Side-chain changes in a nanobody directed at an ImmA/IrrE family metallo-endopeptidase

The target is an ImmA/IrrE family metallo-endopeptidase from Pediococcus pentosaceus.

Target sequence: MNNIIEKLGNYAMDNGIGIEMCGLFDPHTPAACNTVTKKVVINTNWYRPKQIPFTFAHEIAHILNGDVENRILYFSSAASASKIELAANTTAIKLLTPYYVNERPTEYIRSSEFMNVFDIPGHLENTVERELTAVLS

Starting nanobody, numbered sequentially rather than by an antibody scheme: QVQLVESGGGLVQPGGSLRLSCVASGFTSDNYVMNWFRQAPGKEREFVAGVYSLGGPTYYADSVKGRFTVSRDDAKNTVYLQMNSLKPEDTGVYYCKRVDITTQTALWGQGTQVTVSS

This is the structural model for those sequences.
Amino acid sequence: MNNIIEKLGNYAMDNGIGIEMCGLFDPHTPAACNTVTKKVVINTNWYRPKQIPFTFAHEIAHILNGDVENRILYFSSAASASKIELAANTTAIKLLTPYYVNERPTEYIRSSEFMNVFDIPGHLENTVERELTAVLS
Amino acid sequence: QVQLVESGGGLVQPGGSLRLSCVASGFTSDNYVMNWFRQAPGKEREFVAGVYSLGGPTYYADSVKGRFTVSRDDAKNTVYLQMNSLKPEDTGVYYCKRVDITTQTALWGQGTQVTVSS
């Protein structure tokens, strides 16, 4: 877990993304990004500790996917049908995939285990299956 | 000498409204989160609502969604909590808390009493 946070941090810095991690937030304060300044804020006191890498990847994804000239975006815990949020979740899953896949043989890769490791919301099961299948092809 | 001062509490009937203020002074950073918490007698302090600096979104505990609104007036260094459709279970001492993201420090205000009773 600590290793993946460091690797996501290095990835963010390599892409010009500034990072603030704060442990003093309330456990339910959402992570956030500013796509104009290219900065992310991550709650390290998040009430679902296994989900922290996904929240981090999600905020990075907003910067990678969003219109940085015109968008200030913040993490929402609510399920959303918006194309922006679906794309951010998809990119976040793609960003996490190497850190799960590279540590095990192909025949042991399971969508359900990936989702348990990162506490991925259940409504994203089909997205996880698609992305893991794509990496294995 | 940094401080947070809450005001605007009082006694109100069920269904009524109050607006709380949290005035911040002595702070030099604009990279922070402001939260409202409340504490009912005999209970733990609980999160109510929050807002990021820099034009960020507001977020709310489920028990207050749709009834409470957080807003900011940056010229006055003030965060507001507009409380509508108040219920007896909203009774408690309301605190503001500022978390400075850059320095990783937190400060609490002294609290303001809200009582919702007939």
């Amino acid at each position: 877990m600590n290793n993946i946070i460091e690797k996501l941090g290095n990835y963010a810095m390599d892409n010009g993304i500034g990072i603030e991690m704060c442990g003093l937030f309330d456990p339910h304060t959402p992570a956030a990004c500013n796509t104009v300044t290219k900065k992310v804020v991550i709650n390290t006191n998040w009430y679902r500790p296994k989900q922290i890498p996904f929240t981090f990847a999600h905020e990075i994804a907003h910067i990678l996917n969003g219109d940085v000239e015109n968008r200030i975006l913040y993490f929402s815990s609510a399920a959303s049908a918006s194309k922006i949020e679906l794309a951010a979740n998809t990119t976040a899953i793609k960003l996490l995939t190497p850190y799960y896949v590279n540590e095990r043989p192909t025949e042991y890769i399971r969508s359900s285990e990936f989702m348990n490791v990162f506490d991925i919301p259940g409504h994203l099961e089909n997205t996880v299956e698609r992305e893991l299948t794509a990496v294995l092809s | 000498q940094v401080q947070l001062v809450e005001s605007g509490g009082g006694l109100v009937q069920p269904g009524g409204s109050l607006r709380l203020s949290c005035v911040a002074s002595g702070f030099t950073s604009d990279n922070y989160v402001m939260n409202w918490f409340r504490q009912a007698p005999g209970k733990e302090r609980e999160f109510v609502a929050g807002v990021y600096s820099l034009g960020g979104p507001t977020y709310y505990a489920d028990s207050v969604k749709g009834r409470f609104t957080v807003s900011r007036d940056d010229a006055k260094n003030t965060v507001y909590l507009q409380m509508n459709s108040l219920k007896p279970e909203d009774t408690g001492v309301y605190y503001c808390k500022r978390v400075d993201i850059t320095t990783q420090t937190a400060l609490w205000g002294q609290g303001t009493q809200v009582t919702v009773s007939s």

All structures and binding effects described here are computed predictions, not experimental measurements.

The first mutant, I101P+T105R, alters the binder's CDR3, where I101 rests against target E20, F25 and V41, and T105 grazes target L24. When these changes enter the binder, predicted affinity falls sharply, and no reliable bound arrangement emerges. Proline may remove a hydrophobic contact and distort the loop, but its effect cannot be separated from the arginine's.

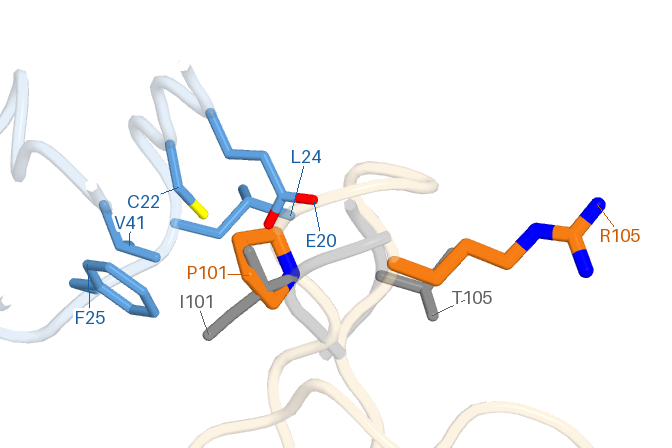
I101P+T105R near target E20, L24, F25 and V41, with old side chains gray, new ones orange and target residues blue. In every panel, a dashed line is a polar contact in that particular model; a bond that most other predictions lack is treated as absent in the text.

V99Y enlarges a CDR3 valine that lies against target L24 and F25. The change seems to diminish predicted affinity. Tyrosine keeps both partners, while binder F47 shifts from target D26 to H28 and binder N35 gains hydrogen bonds to target D26 and T29. The larger ring may push this target loop into a poorer fit.

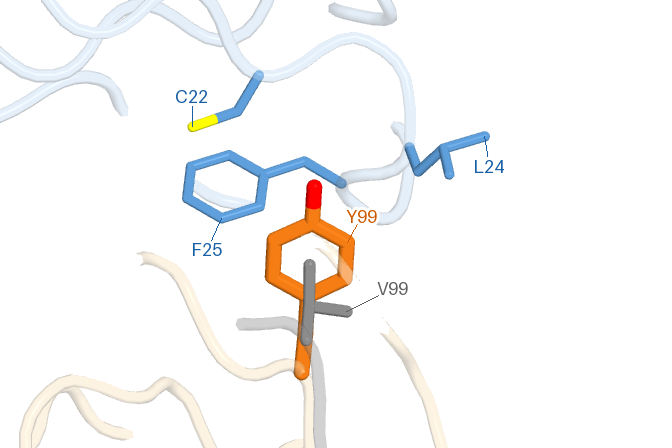
V99Y beside target C22, L24 and F25.

Y52N replaces a CDR2 tyrosine that contacts target T29, A32 and V41 and hydrogen-bonds to the backbone of target P30. With Y52N, the binder is predicted to bind far less tightly. The complex cannot be modelled with confidence, plausibly because asparagine lacks the ring's surface and reach.

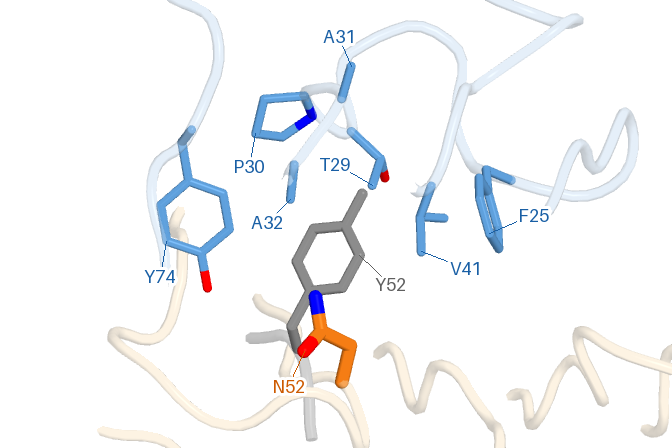
Y52N beside target T29, P30, A32 and V41.

S53N+Q104N changes a CDR2 serine with no lasting target contact and a CDR3 glutamine that hydrogen-bonds to the backbone of target M21. With this pair, the modelled association deteriorates. Binder N53 remains unengaged, and N104 lies against target C22 and L24 without the hydrogen bond. The shorter amide may fail to reach the strand's backbone, although neither change is tested alone.

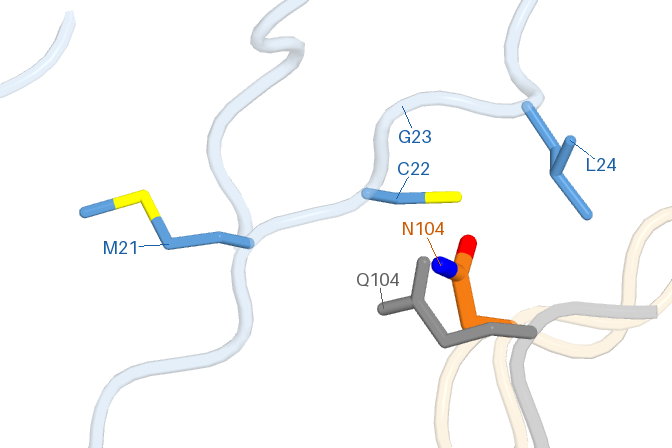
Q104N beside target M21, C22 and L24.

V99R+T102R places arginines in CDR3, where V99 touches target L24 and F25 and T102 has no regular partner. With both in place, affinity is expected to decrease. Binder R99 keeps the valine's partners and hydrogen-bonds to the backbone of target L24, while R102 only brushes target E20. Binder N35 and F47 rearrange their contacts as with V99Y, I101 loses target E20, and Q104 loses its bond to target M21. Bulk at position 99 may again disturb the fit.

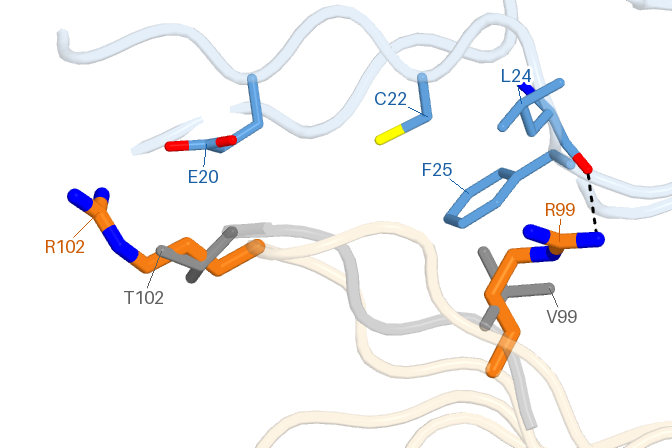
V99R+T102R beside target E20, L24 and F25.

Y59W exchanges a CDR2 tyrosine that sits on target T29 and P30. When tryptophan takes its place, predicted affinity rises greatly, and this mutant replaces the starting design as the incumbent. W59 retains those contacts, reaches target H28 and hydrogen-bonds to target D26. Binder N35 and Q104 gain hydrogen bonds to target D26 and E20, respectively, while binder F37 loses contact with D26. The indole probably suits this loop by combining a broad face with a hydrogen-bond donor.

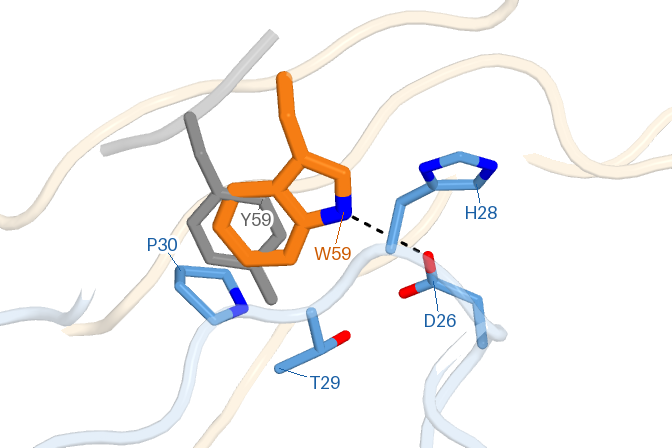
Y59W beside target D26, H28, T29 and P30.

T105W enlarges the CDR3 threonine that grazes target L24. In the model, it seems to diminish affinity relative to the new incumbent. Tryptophan makes the same marginal contact, so the contacts do not explain the loss.

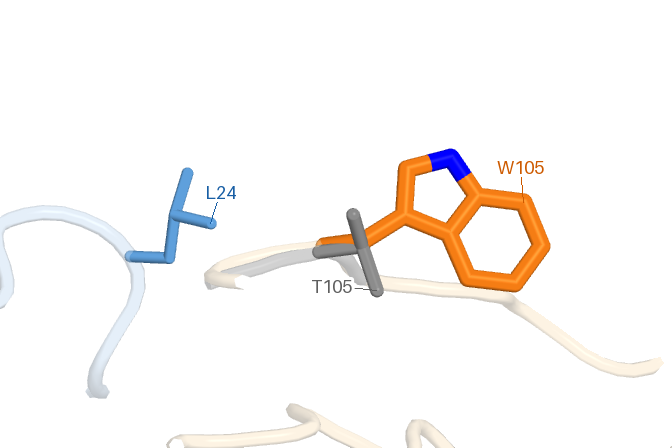
T105W beside target L24.

Y52L removes the CDR2 ring that now touches target T29, P30, A32 and Y74 and hydrogen-bonds to the P30 backbone. With Y52L, the modelled binder appears to bind much less tightly. Leucine only skims target A32 and I72, although binder V33 gains contact with target T29. Hydrophobicity alone seems a poor substitute for the tyrosine's shape and hydroxyl.

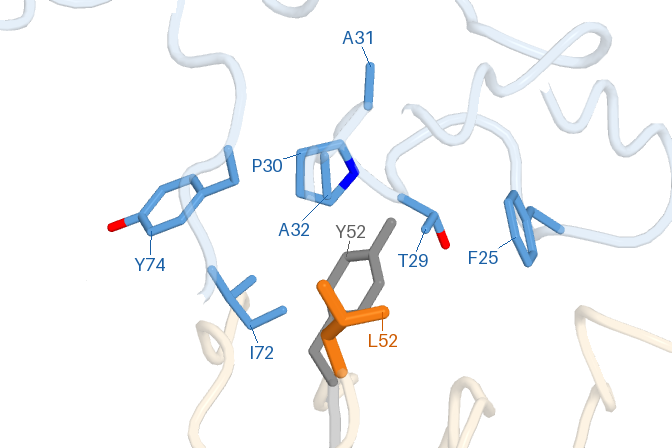
Y52L beside target T29, P30, A32, I72 and Y74.

P57I replaces a CDR2 proline resting on target Y74. With P57I, the computed association improves, and the mutant becomes the incumbent, carrying Y59W as well. Isoleucine keeps the contact, while binder L54 now meets target I72 and hydrogen-bonds through its backbone to target Y74. Releasing proline's constraint may let CDR2 settle against this target strand.

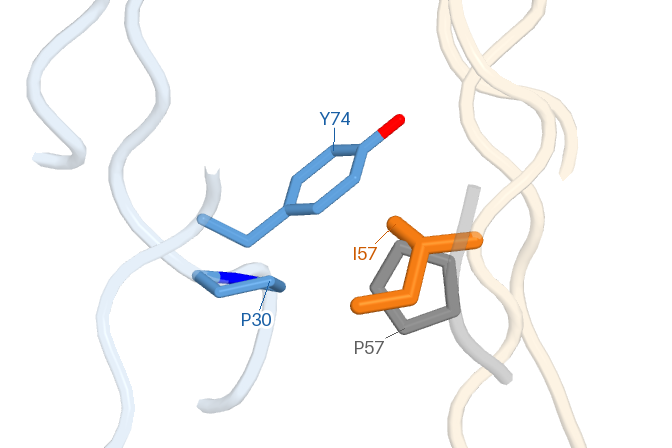
P57I beside target P30 and Y74.

G56F+W59M alters CDR2, where the G56 backbone hydrogen-bonds to target Y74, and W59 bonds to target D26 and covers H28, T29 and P30. After these changes, affinity is expected to decrease steeply. F56 scarcely reaches target Y74, and M59 keeps only target T29 and P30. The hydrogen bonds from binder N35 to target D26 and binder L54 to target Y74 also disappear. Losing the indole, glycine's flexibility or both could be responsible.

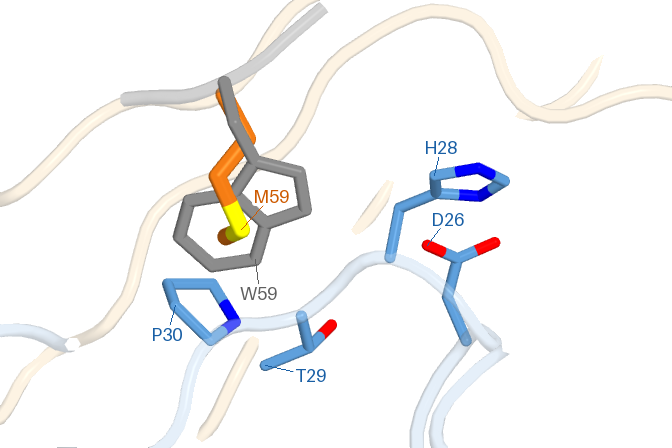
W59M beside target D26, H28, T29 and P30.

V33L lengthens a CDR1 side chain that touches target F25. When it enters the binder, predicted affinity falls sharply. Leucine keeps F25 and adds target T29, but binder Y52 loses its contacts with target T29 and P30, including the hydrogen bond. The longer side chain probably crowds the tyrosine out of position.

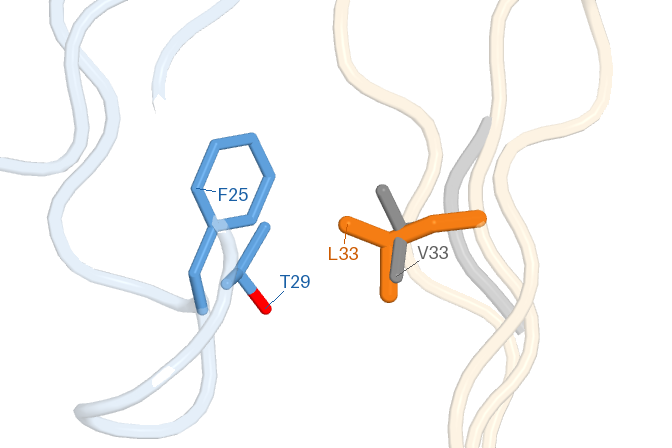
V33L beside target F25 and T29.

Y52L is next made in the incumbent carrying I57, where the tyrosine still touches target T29, P30, A32 and Y74 and bonds to the P30 backbone. The change seems to diminish predicted affinity severely. Leucine makes only glancing contact with target A32. Binder I57 gains target I72, but binder L54 and W59 lose their hydrogen bonds to target Y74 and D26, and binder I101 leaves target V41. This suggests that Y52 helps position the wider interface.

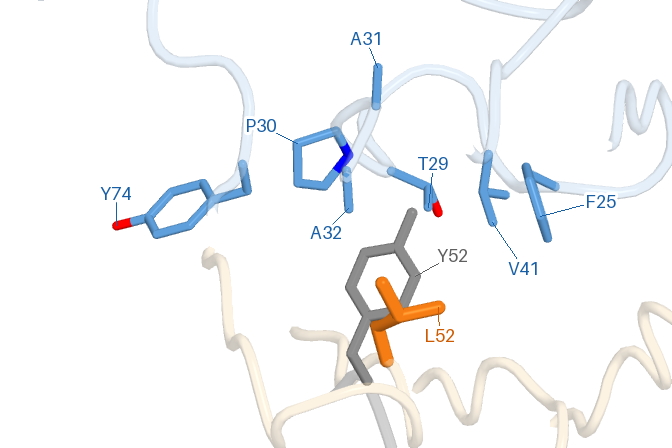
Y52L beside target T29, P30, A32, V41 and Y74.

A106L extends a CDR3 alanine that lightly touches target L24. With A106L, the binder is predicted to bind about as tightly, and the change is not carried forward. Leucine makes fuller contact with L24, but this apparently peripheral packing seems to add little.

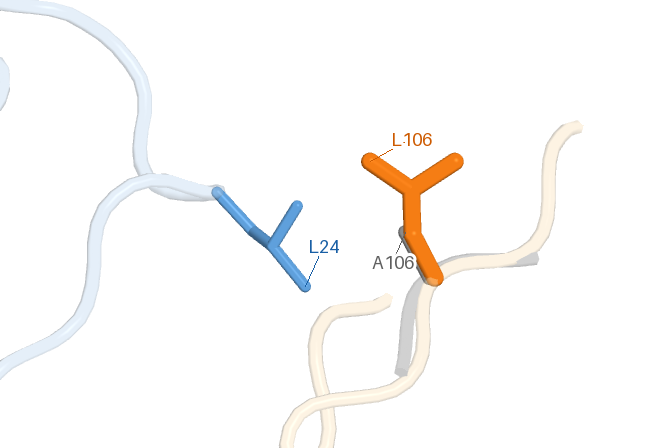
A106L beside target L24.

Y52P+I57F changes both the CDR2 tyrosine seated among target T29, P30, A32 and Y74 and the isoleucine resting on Y74. With this pair, the modelled association deteriorates greatly, leaving no dependable placement of the binder. Loss of the tyrosine is a likely cause, given the earlier single changes, so the mutant says little about F57.

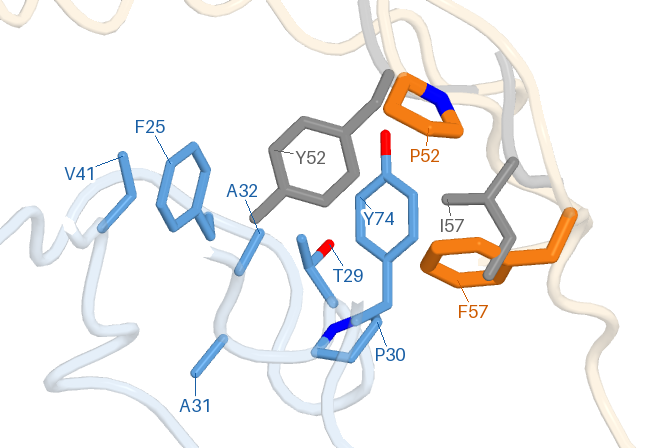
Y52P+I57F beside target T29, P30, A32 and Y74.

Y52R+I101L replaces the same tyrosine together with the CDR3 isoleucine that contacts target E20, F25 and V41. In this case, affinity is expected to decrease drastically. The predicted complex is too uncertain to assign contacts. A flexible, charged arginine probably cannot reproduce the tyrosine's packing, although L101 may also contribute.

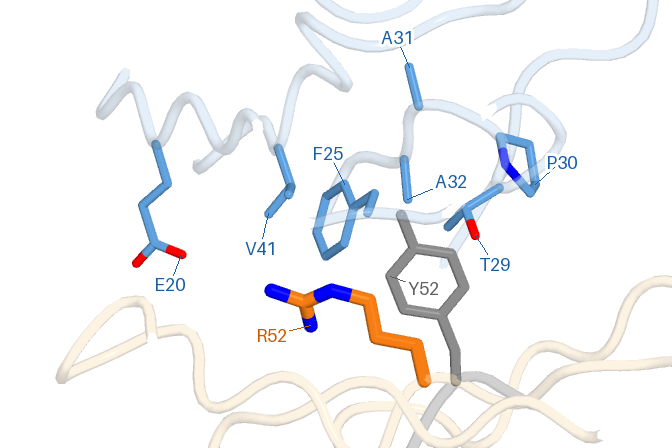
Y52R beside target F25, T29, P30, A32 and V41.

I57L+I101W changes the CDR2 isoleucine on target Y74 and the CDR3 isoleucine on target E20, F25 and V41. When both changes enter the binder, predicted affinity rises, and the mutant becomes the incumbent. L57 touches target P30 as well as Y74 and hydrogen-bonds to Y74 through its own backbone. W101 keeps the isoleucine's partners and adds target C22. Leucine's different branching may seat CDR2 better, and the indole may cover more of the target's strands, but neither change can be credited alone.

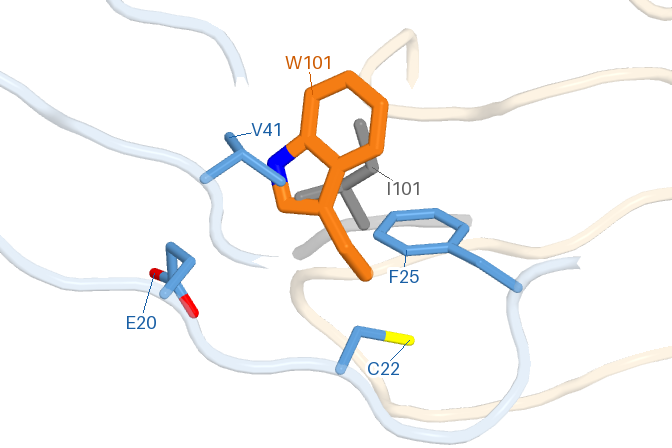
I101W beside target E20, C22, F25 and V41.

The best design overall is P57L+Y59W+I101W relative to the start. It has a confidently modelled interface and is predicted to bind far better than the starting nanobody.

Final sequence: QVQLVESGGGLVQPGGSLRLSCVASGFTSDNYVMNWFRQAPGKEREFVAGVYSLGGLTWYADSVKGRFTVSRDDAKNTVYLQMNSLKPEDTGVYYCKRVDWTTQTALWGQGTQVTVSS

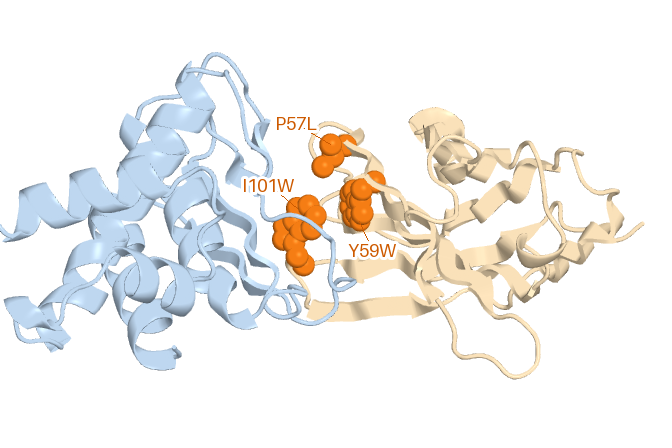
The final complex, with the target pale blue, the binder pale orange and side chains that differ from the start as orange spheres.

The predictions favor a binder that lays aromatic CDR2 side chains against the target loop around T29 and P30. Binder position 52 calls for tyrosine, which combines ring packing with a hydrogen bond to the target backbone, and every mutant lacking it fares far worse. Position 59 favors tryptophan, the only single change with a large predicted gain. Its coverage of target H28, T29 and P30 persists in the final model, although its bond to target D26 does not. Position 57 favors an aliphatic side chain against target Y74: isoleucine improves on proline, and leucine does better still when paired with tryptophan at 101, which covers target E20, C22, F25 and V41.

Around these positions, the predictions favor keeping compact valines at binder 33 and 99 against target F25, and glutamine at 104 to reach the backbone of target M21. Binder F47, L54 and K97 also contribute contacts but are never varied. Changes to avoid are replacing binder Y52, adding bulk at 33, 99 or 105 and, on the weaker evidence of paired changes, placing proline at 101 or phenylalanine at 56. Added contacts do not by themselves improve predicted binding, particularly when they displace those of Y52.